Fitting an antibody Fv to a mixed polar and hydrophobic site on a Pseudomonas toxin

The chemical problem on this Pseudomonas toxin (the sequence may be just one domain) is that the site mixes greasy and charged side chains across helices, strands and loops. A binder has to cover leucines and prolines without burying arginines and glutamates that lack partners. All structures and outcomes here are computed predictions, and none is a measurement.

Target: MEAVFVELPPFERHRASYLSDEGFRSLQRFLMNGPLAGDVIKGTGGLRKLRFSDAQRHKGKRSGIRVIYYFWLPGSQFWLFTVYGKDMQDDLSDTERKILRTLLEREYLSRTNHAPQPVH

Starting Fv: VH: EVQLVQSGAEVKKPGESLKISCKGSGYTFTSHDIGWVRQMPGKGLEWMGIIYPRSSYTRYSPSFQGQVTISADKSITTAYLQWSSLKASDTAMYYCARVGYYYVLDYWGQGTLVTVSS VL: DIVMTQTPLSSPVTLGQPASISCRSSQSLYLFILFYFLSWLQQRPGQPPRLLIYDNGYRFSGVPDRFSGSGAGTDFTLKISRVEAEDVGVYYCMQTLQTPNTFGGGTKVEIK

The two are predicted to dock like this:
């Protein structure tokens, strides 16, 4: 598939800390082959958390990361909200999920011609 | 350069209607939301509400819900704040501001002074 | 609603000396995987507000480096390292974590 990748500011700021340029291209290819591969984050209105590994050539450190994204099907767009290491808190609190829901609603209303869809 | 240019000062009587404008330029208007902020004389800032110009969706502070109407016409890159019936307590400076990255108000209009007196 | 409390109400300062403004939110403004939903605004006499600091500590374009922001959780500080005459005005903190967005009550910086 062809797709557009939109880096939201937290992703853009943190990407280089977690992904090489080749690692980012690998993430993009992975998502294009399976746009819904990430697990739906309950209560966020459709954000997904992808567990990804950039087995990068440098650094002996672990490369396990988490990517929070939304796939907007009508535009074939991935909205990449943020990226962080797997050694951070792995589960999101109810408060954090509510904040993410609000952020997705803001981005959806800003970037599309449609009202937010109900979450199930 | 990003600019928000507001309509000029207004002197009104209680009960009159009013629609003030905020014209954006120097950026893609539909890519940024527009907020409205009230500043009563000698007082601080109060967030009134926001419009998403691409979807035309609006959100209001509870204090302003039902008191004003926020709208936009994206064909002329303009947002509006509107009263159907002004009150003396509506006397204030009204600012429009653009929502930028990190959801902050990054660029502000020059303000529109609205004076409502009997 | 998130309450933003600023102190002091007024900060008279000698030219060239530092100023420090505090802001406290009624709940945390940080989401660890994103950013701080805290910004600082300056309003000079007779002018509209302008953005100074976003994400707690990042200066907006065109803001002099004498302005700095810091803080954690619910406690935030704006510092002006060397106050200049053009820095006279009222400073506001603002949260954009939730609707309605809210401002602090303002801190007036003035030259004594």
């Amino acid at each position: 598939m062809e797709a557009v990748f939109v880096e939201l500011p937290p992703f853009e700021r943190h990407r280089a800390s977690y992904l090489s340029d080749e690692g980012f291209r690998s993430l993009q290819r992975f998502l294009m082959n399976g746009p819904l591969a990430g697990d739906v984050i309950k209560g966020t209105g459709g954000l997904r958390k992808l567990r990804f590994s950039d087995a990068q050539r440098h650094k002996g450190k672990r490369s396990g990361i988490r990517v929070i994204y939304y796939f907007w099907l009508p535009g074939s767009q991935f909205w990449l909200f943020t990226v962080y290491g797997k050694d951070m808190q792995d589960d999101l609190s109810d408060t954090e999920r509510k904040i993410l829901r609000t952020l997705l609603e803001r981005e959806y209303l800003s970037r599309t011609n449609h009202a937010p869809q109900p979450v199930h | 350069e990003v600019q928000l240019v507001q309509s000029g000062a207004e002197v009104k009587k209680p009960g009159e209607s009013l629609k003030i404008s905020c014209k954006g330029s120097g950026y893609t208007f539909t890519s940024h939301d527009i907020g409205w902020v009230r500043q009563m004389p000698g007082k601080g800032l109060e967030w009134m509400g926001i419009i998403y110009p691409r979807s035309s969706y609006t959100r209001y502070s509870p204090s302003f819900q039902g008191q004003v109407t926020i709208s936009a016409d994206k064909s002329i890159t303009t947002a509006y704040l509107q009263w159907s019936s002004l009150k003396a307590s509506d006397t204030a400076m009204y600012y429009c501001a653009r929502v930028g990255y990190y959801y902050v108000l990054d660029y502000w209009g020059q303000g529109t002074l609205v004076t409502v007196s009997s | 609603d998130i309450v933003m409390t600023q102190t002091p109400l007024s900060s008279p300062v000698t030219l060239g000396q530092p100023a420090s403004i505090s802001c406290r939110s009624s709940q945390s403004l940080y989401l660890f995987i994103l950013f701080y939903f805290l910004s600082w605004l300056q309003q000079r006499p007779g002018q509209p507000p302008r953005l100074l600091i976003y994400d707690n500590g990042y200066r907006f374009s065109g803001v002099p480096d004498r302005f700095s922001g810091s803080g954690a959780g619910t406690d935030f500080t704006l510092k002006i390292s060397r106050v200049e005459a053009e820095d006279v005005g009222v400073y506001y903190c603002m949260q954009t974590l939730q609707t309605p967005n809210t401002f602090g009550g303002g801190t007036k910086v003035e030259i004594k």

Binder residues are marked HC (heavy chain) or LC (light chain) and numbered sequentially along each chain. Unmarked residues are the toxin's. Each mutant is made from and compared with the baseline, the best design so far.

Following HC Y101S with LC L34F, the toxin is predicted to be bound better than by the starting Fv. LC F34 keeps the leucine's contacts with P10, T82 and L103 and also reaches F81 and L100, while HC S101 only grazes P9, where the tyrosine packed. Fuller hydrophobic coverage may help, but neither substitution is tested alone. Both enter the baseline.

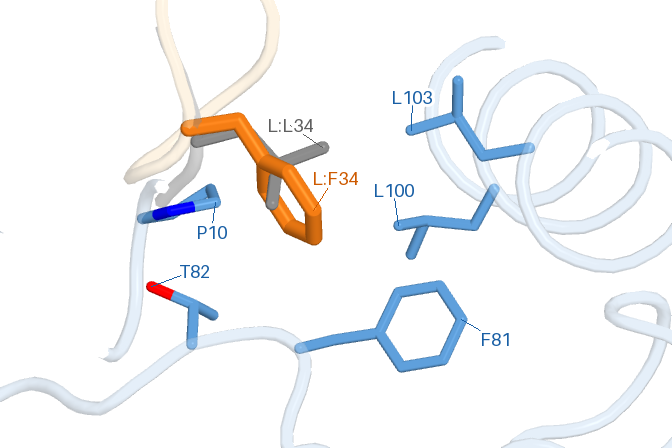
LC L34F, with the old side chain gray, the new one orange, and toxin residues P10, F81, T82, L100 and L103 blue. Throughout, dashed lines are the polar contacts of just the one model drawn; the description keeps to bonds found in a majority of the models.

HC Y57V with LC F34L appears to have no effect on predicted binding. Valine lies against L109 as the tyrosine does, while the restored leucine gives up F81, L100 and L103. Either that extra reach matters little or the substitutions offset each other. The baseline stays.

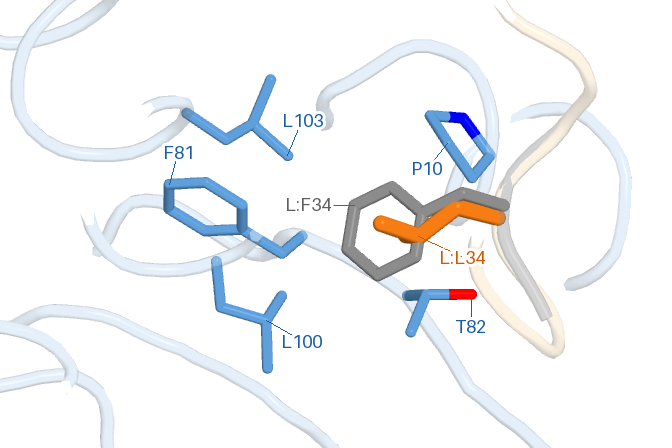
LC F34L among P10, F81, T82, L100 and L103.

Predicted binding with HC Y102R/Y103G worsens sharply. In the baseline, HC Y102 rests on P9 and R13 and hydrogen bonds to R13, while HC Y103 covers L103, R106 and E107 and hydrogen bonds to E107. The mutant cannot be placed reliably, so its contacts are unknown. Presumably arginine is unwelcome beside R13 and glycine leaves the helix uncovered. Both tyrosines stay.

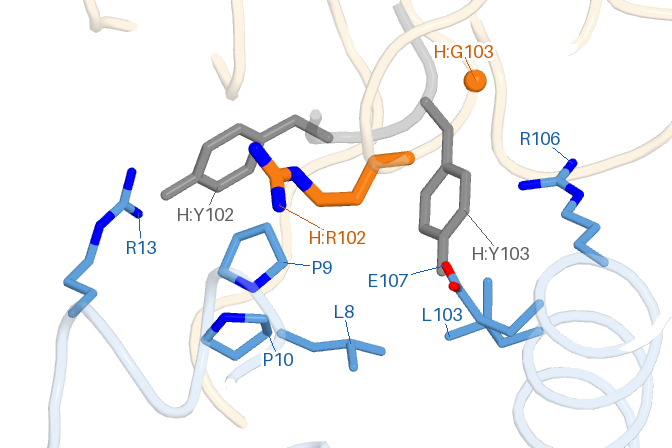
HC Y102R/Y103G laid onto the baseline pose, near P9, R13, L103, R106 and E107.

After HC R54Y with LC T96A, the binder is expected to show a large loss in affinity, and the pair is dropped. HC R54 lies along S110, R111 and T112 and bonds to the S110 backbone, whereas tyrosine finds no stable contact. HC D33 also loses S110, and HC S55 loses L109. Since LC A96 keeps the backbone hydrogen bond to R106, disruption at the helix end is the likelier cause.

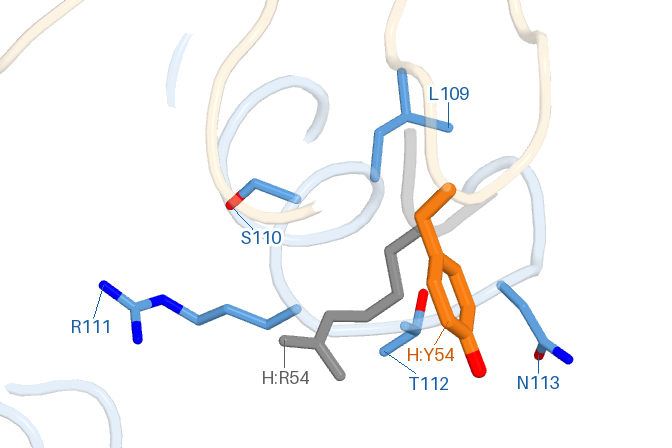
HC R54Y beside L109, S110, R111, T112 and N113.

With HC Y102D and LC N101L, modelled binding weakens greatly, so the baseline stands. Aspartate forms a salt bridge with R13 but sacrifices the ring's packing on P9 and R13. LC 101 has no lasting toxin contact as either residue, though an indirect effect is possible. Charge pairing seems a poor replacement for the aromatic ring.

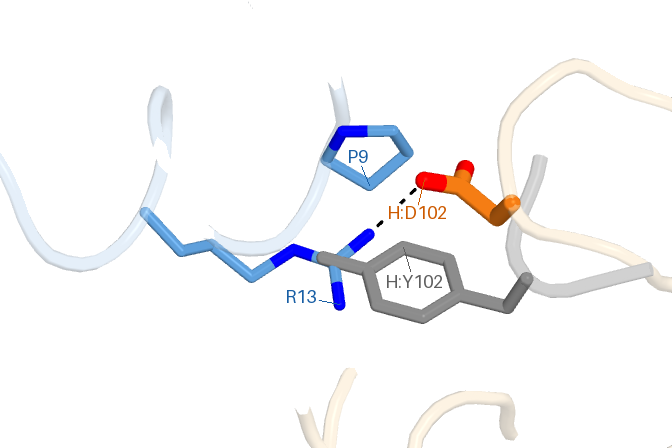
HC Y102D with P9 and R13.

Predicted affinity for LC F32P/I33P is essentially unaltered. LC 32 moves from Y84, M88 and L92 to Q89 and E96, and takes over the backbone hydrogen bond to T82 from LC 33. LC P33 bonds through its backbone to H14 and reaches Y18 and V83. The loop seems able to settle in more than one way, but neither substitution is kept.

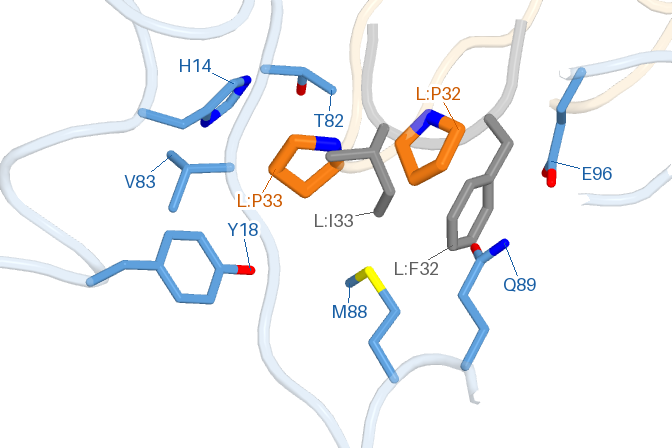
LC F32P/I33P near H14, Y18, T82, V83, M88, Q89 and E96.

Following LC F35V/T96Q, the toxin is predicted to be bound worse than by the baseline, which stays. Valine loses the phenylalanine's contact with P10, and LC F32 and LC I33 both slip off M88. LC Q96 retains the backbone bond to R106. Either substitution could be responsible.

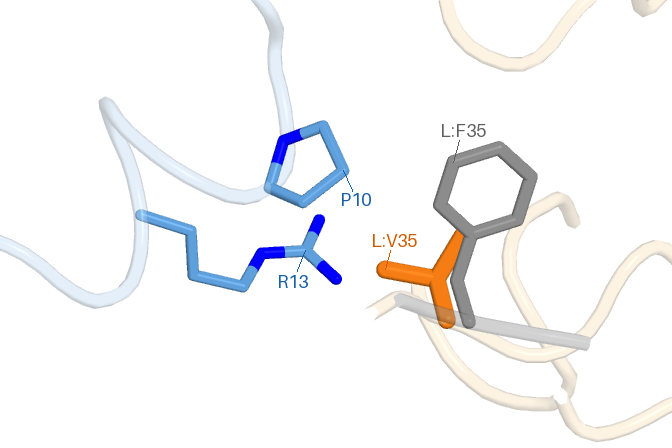
LC F35V with P10 and R13.

LC I33H/F34W appears to leave computed binding unchanged. Histidine keeps the backbone bond to T82 and adds a hydrogen bond to the Q89 backbone, while tryptophan extends the phenylalanine's contacts to I68. Elsewhere, HC R54 loses S110 and LC L31 loses E96. The new contacts bring no net benefit, and the pair is not kept.

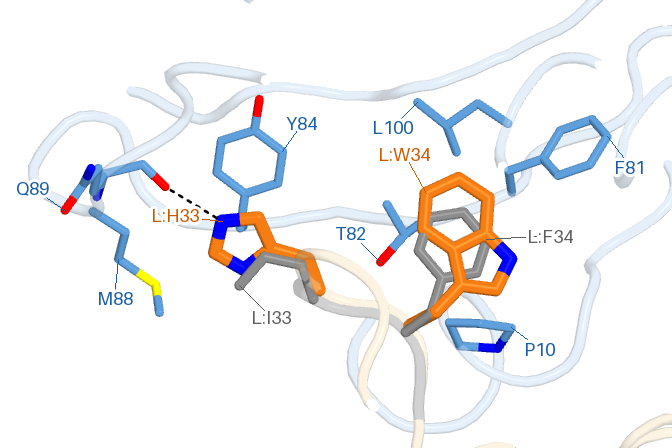
LC I33H/F34W among P10, F81, T82, Y84, M88, Q89 and L100.

Predicted binding with HC Y57V and LC F35S improves, and both join the baseline. Valine still covers L109, HC R54 trades S110 for N113, and HC S101 settles against P9. Serine loses P10 just as LC V35 does, so that loss alone is unlikely to explain the earlier setback. A polar residue may suit LC 35 better once it leaves the toxin, but the contacts do not establish this.

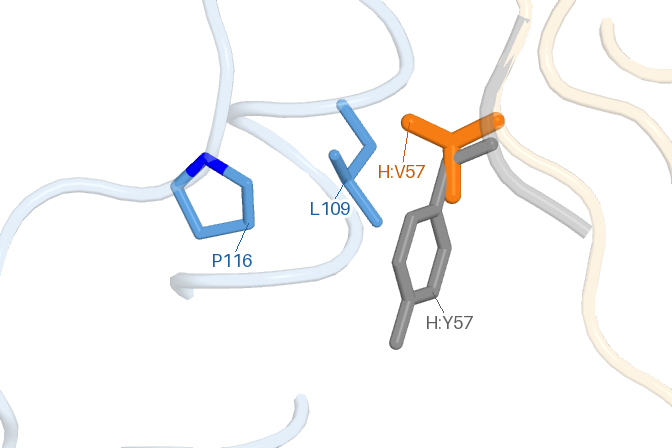
HC Y57V with L109 and P116.

After LC F32P/F34L, the binder is expected to match the baseline in affinity. Proline gives up the baseline's packing on Y84 and D90 and only brushes M88, Q89 and E96. Leucine keeps P10 and adds T82. Neither ring looks essential in this combination, and the baseline is unchanged.

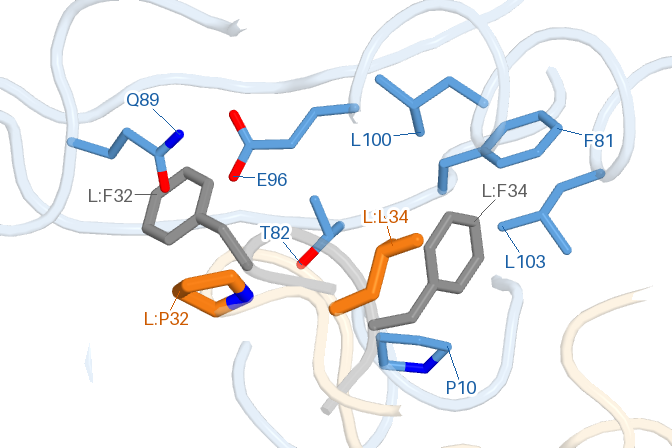
LC F32P/F34L near P10, F81, T82, Q89, E96, L100 and L103.

With HC D33N and LC G57T, modelled binding holds steady. Asparagine preserves the aspartate's hydrogen bond to S110, suggesting that the charge is dispensable. LC 57 makes no consistent toxin contact before or after. Neither is carried forward.

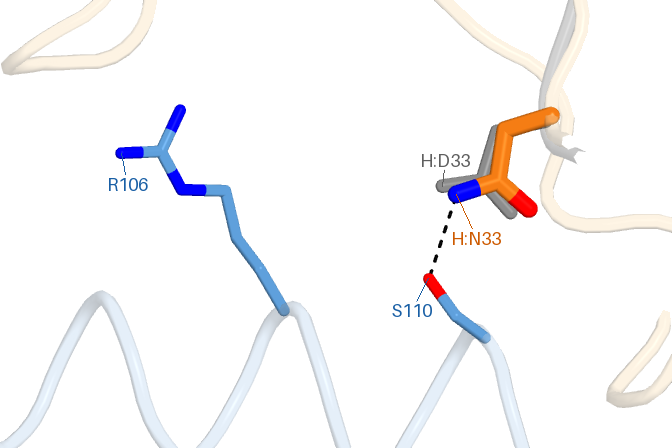
HC D33N with R106 and S110.

Predicted affinity for LC F32V/Y58Q is about the same, so the baseline remains. Valine contacts M88 instead of Y84 and D90. Glutamine scarcely reaches R13, where the tyrosine packed, and HC Y102 also loses its hold on R13. The contacts do not explain why this costs so little.

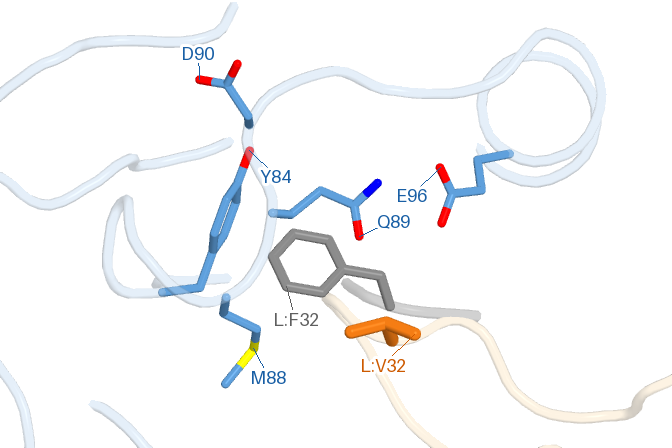
LC F32V near Y84, M88, Q89, D90 and E96.

Following LC F32P/L97I, the toxin is predicted to be bound better, and this mutant becomes the baseline. Proline again exchanges Y84 and D90 for glancing contacts, and isoleucine sits against I99 as leucine does. LC I33 gains Q89 and LC F34 gains L8. Earlier mutants containing LC P32 only break even, so the benefit may come from isoleucine's shape or from the combination.

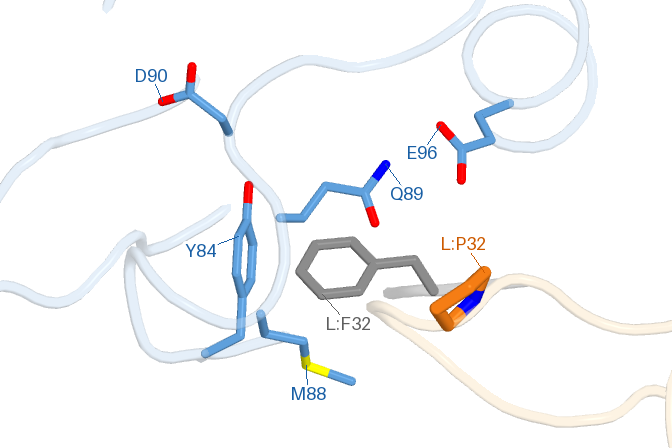
LC F32P near Y84, M88, Q89, D90 and E96.

HC D33L with LC I97M appears to impair predicted binding and is set aside. Leucine's side chain cannot hydrogen bond to S110 and hardly meets it, and HC S55 loses a backbone bond with T112. Methionine keeps I99 and adds a backbone bond to R106. Given that asparagine is tolerated, lost polarity at HC 33 is a reasonable suspect, though methionine may contribute.

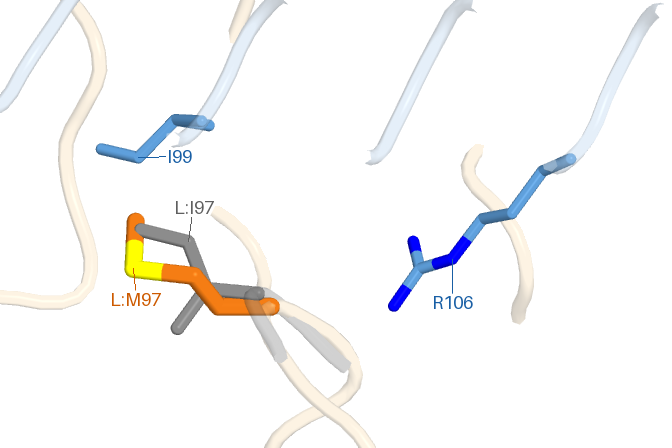
LC I97M with I99 and R106.

Predicted binding with HC R54Q and LC Q98E holds, leaving the baseline in place. Glutamine keeps R111 and T112, adds S110 and hydrogen bonds to N113, where arginine packed. LC 98 only skims R106 either way, with no salt bridge. Taken with the tyrosine mutant, this suggests that HC 54 needs flexibility and polarity more than charge.

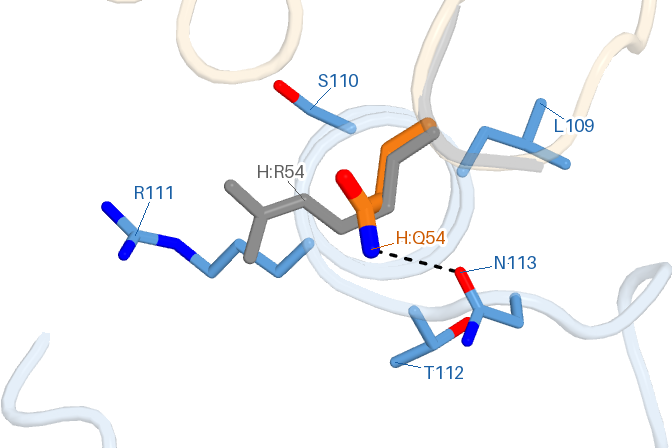
HC R54Q beside L109, S110, R111, T112 and N113.

The best design overall carries HC Y57V/Y101S and LC F32P/L34F/F35S/L97I. It is predicted to bind far better than the starting Fv, with a confidently modelled interface.

Final Fv: VH: EVQLVQSGAEVKKPGESLKISCKGSGYTFTSHDIGWVRQMPGKGLEWMGIIYPRSSVTRYSPSFQGQVTISADKSITTAYLQWSSLKASDTAMYYCARVGSYYVLDYWGQGTLVTVSS VL: DIVMTQTPLSSPVTLGQPASISCRSSQSLYLPIFSYFLSWLQQRPGQPPRLLIYDNGYRFSGVPDRFSGSGAGTDFTLKISRVEAEDVGVYYCMQTIQTPNTFGGGTKVEIK

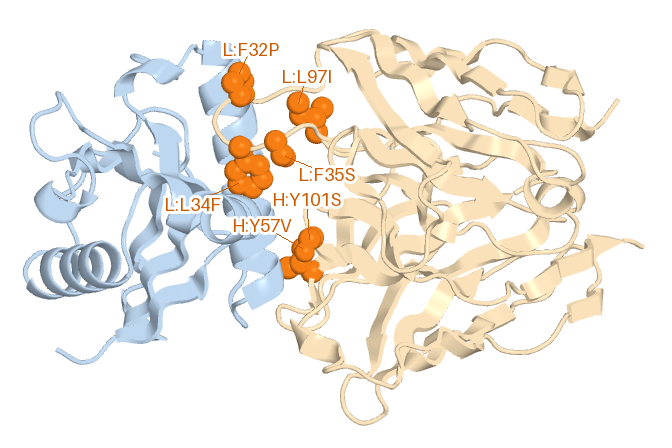
The final complex, with the toxin pale blue, the binder pale orange and side chains that differ from the start as orange spheres.

For this toxin, the predictions favor tyrosines at HC 102 and HC 103, the former against P9, P10 and R13, the latter against L103, R106 and E107. Beside them they favor hydrophobic coverage of I99, L100 and L103, shared among LC L31, LC F34, LC F37 and LC I97, with backbone bonds from LC 33 to T82 and from LC 96 to R106. LC 32 through LC 34 accept varied side chains, and HC 57, HC 101 and LC 35 need no aromatic ring.

Around that patch, the predictions favor a hydrogen bonding side chain at HC 33 for S110 and a flexible polar one at HC 54. The salt bridges from HC R59 to E105 and from LC D55 to R13 persist but are untested. Since every mutant is a pair, the cautions are inferences: avoid stripping the rings from HC 102 and HC 103, putting an aromatic at HC 54 or making HC 33 greasy, and be wary of replacing LC T96, which changes only in mutants predicted to bind worse.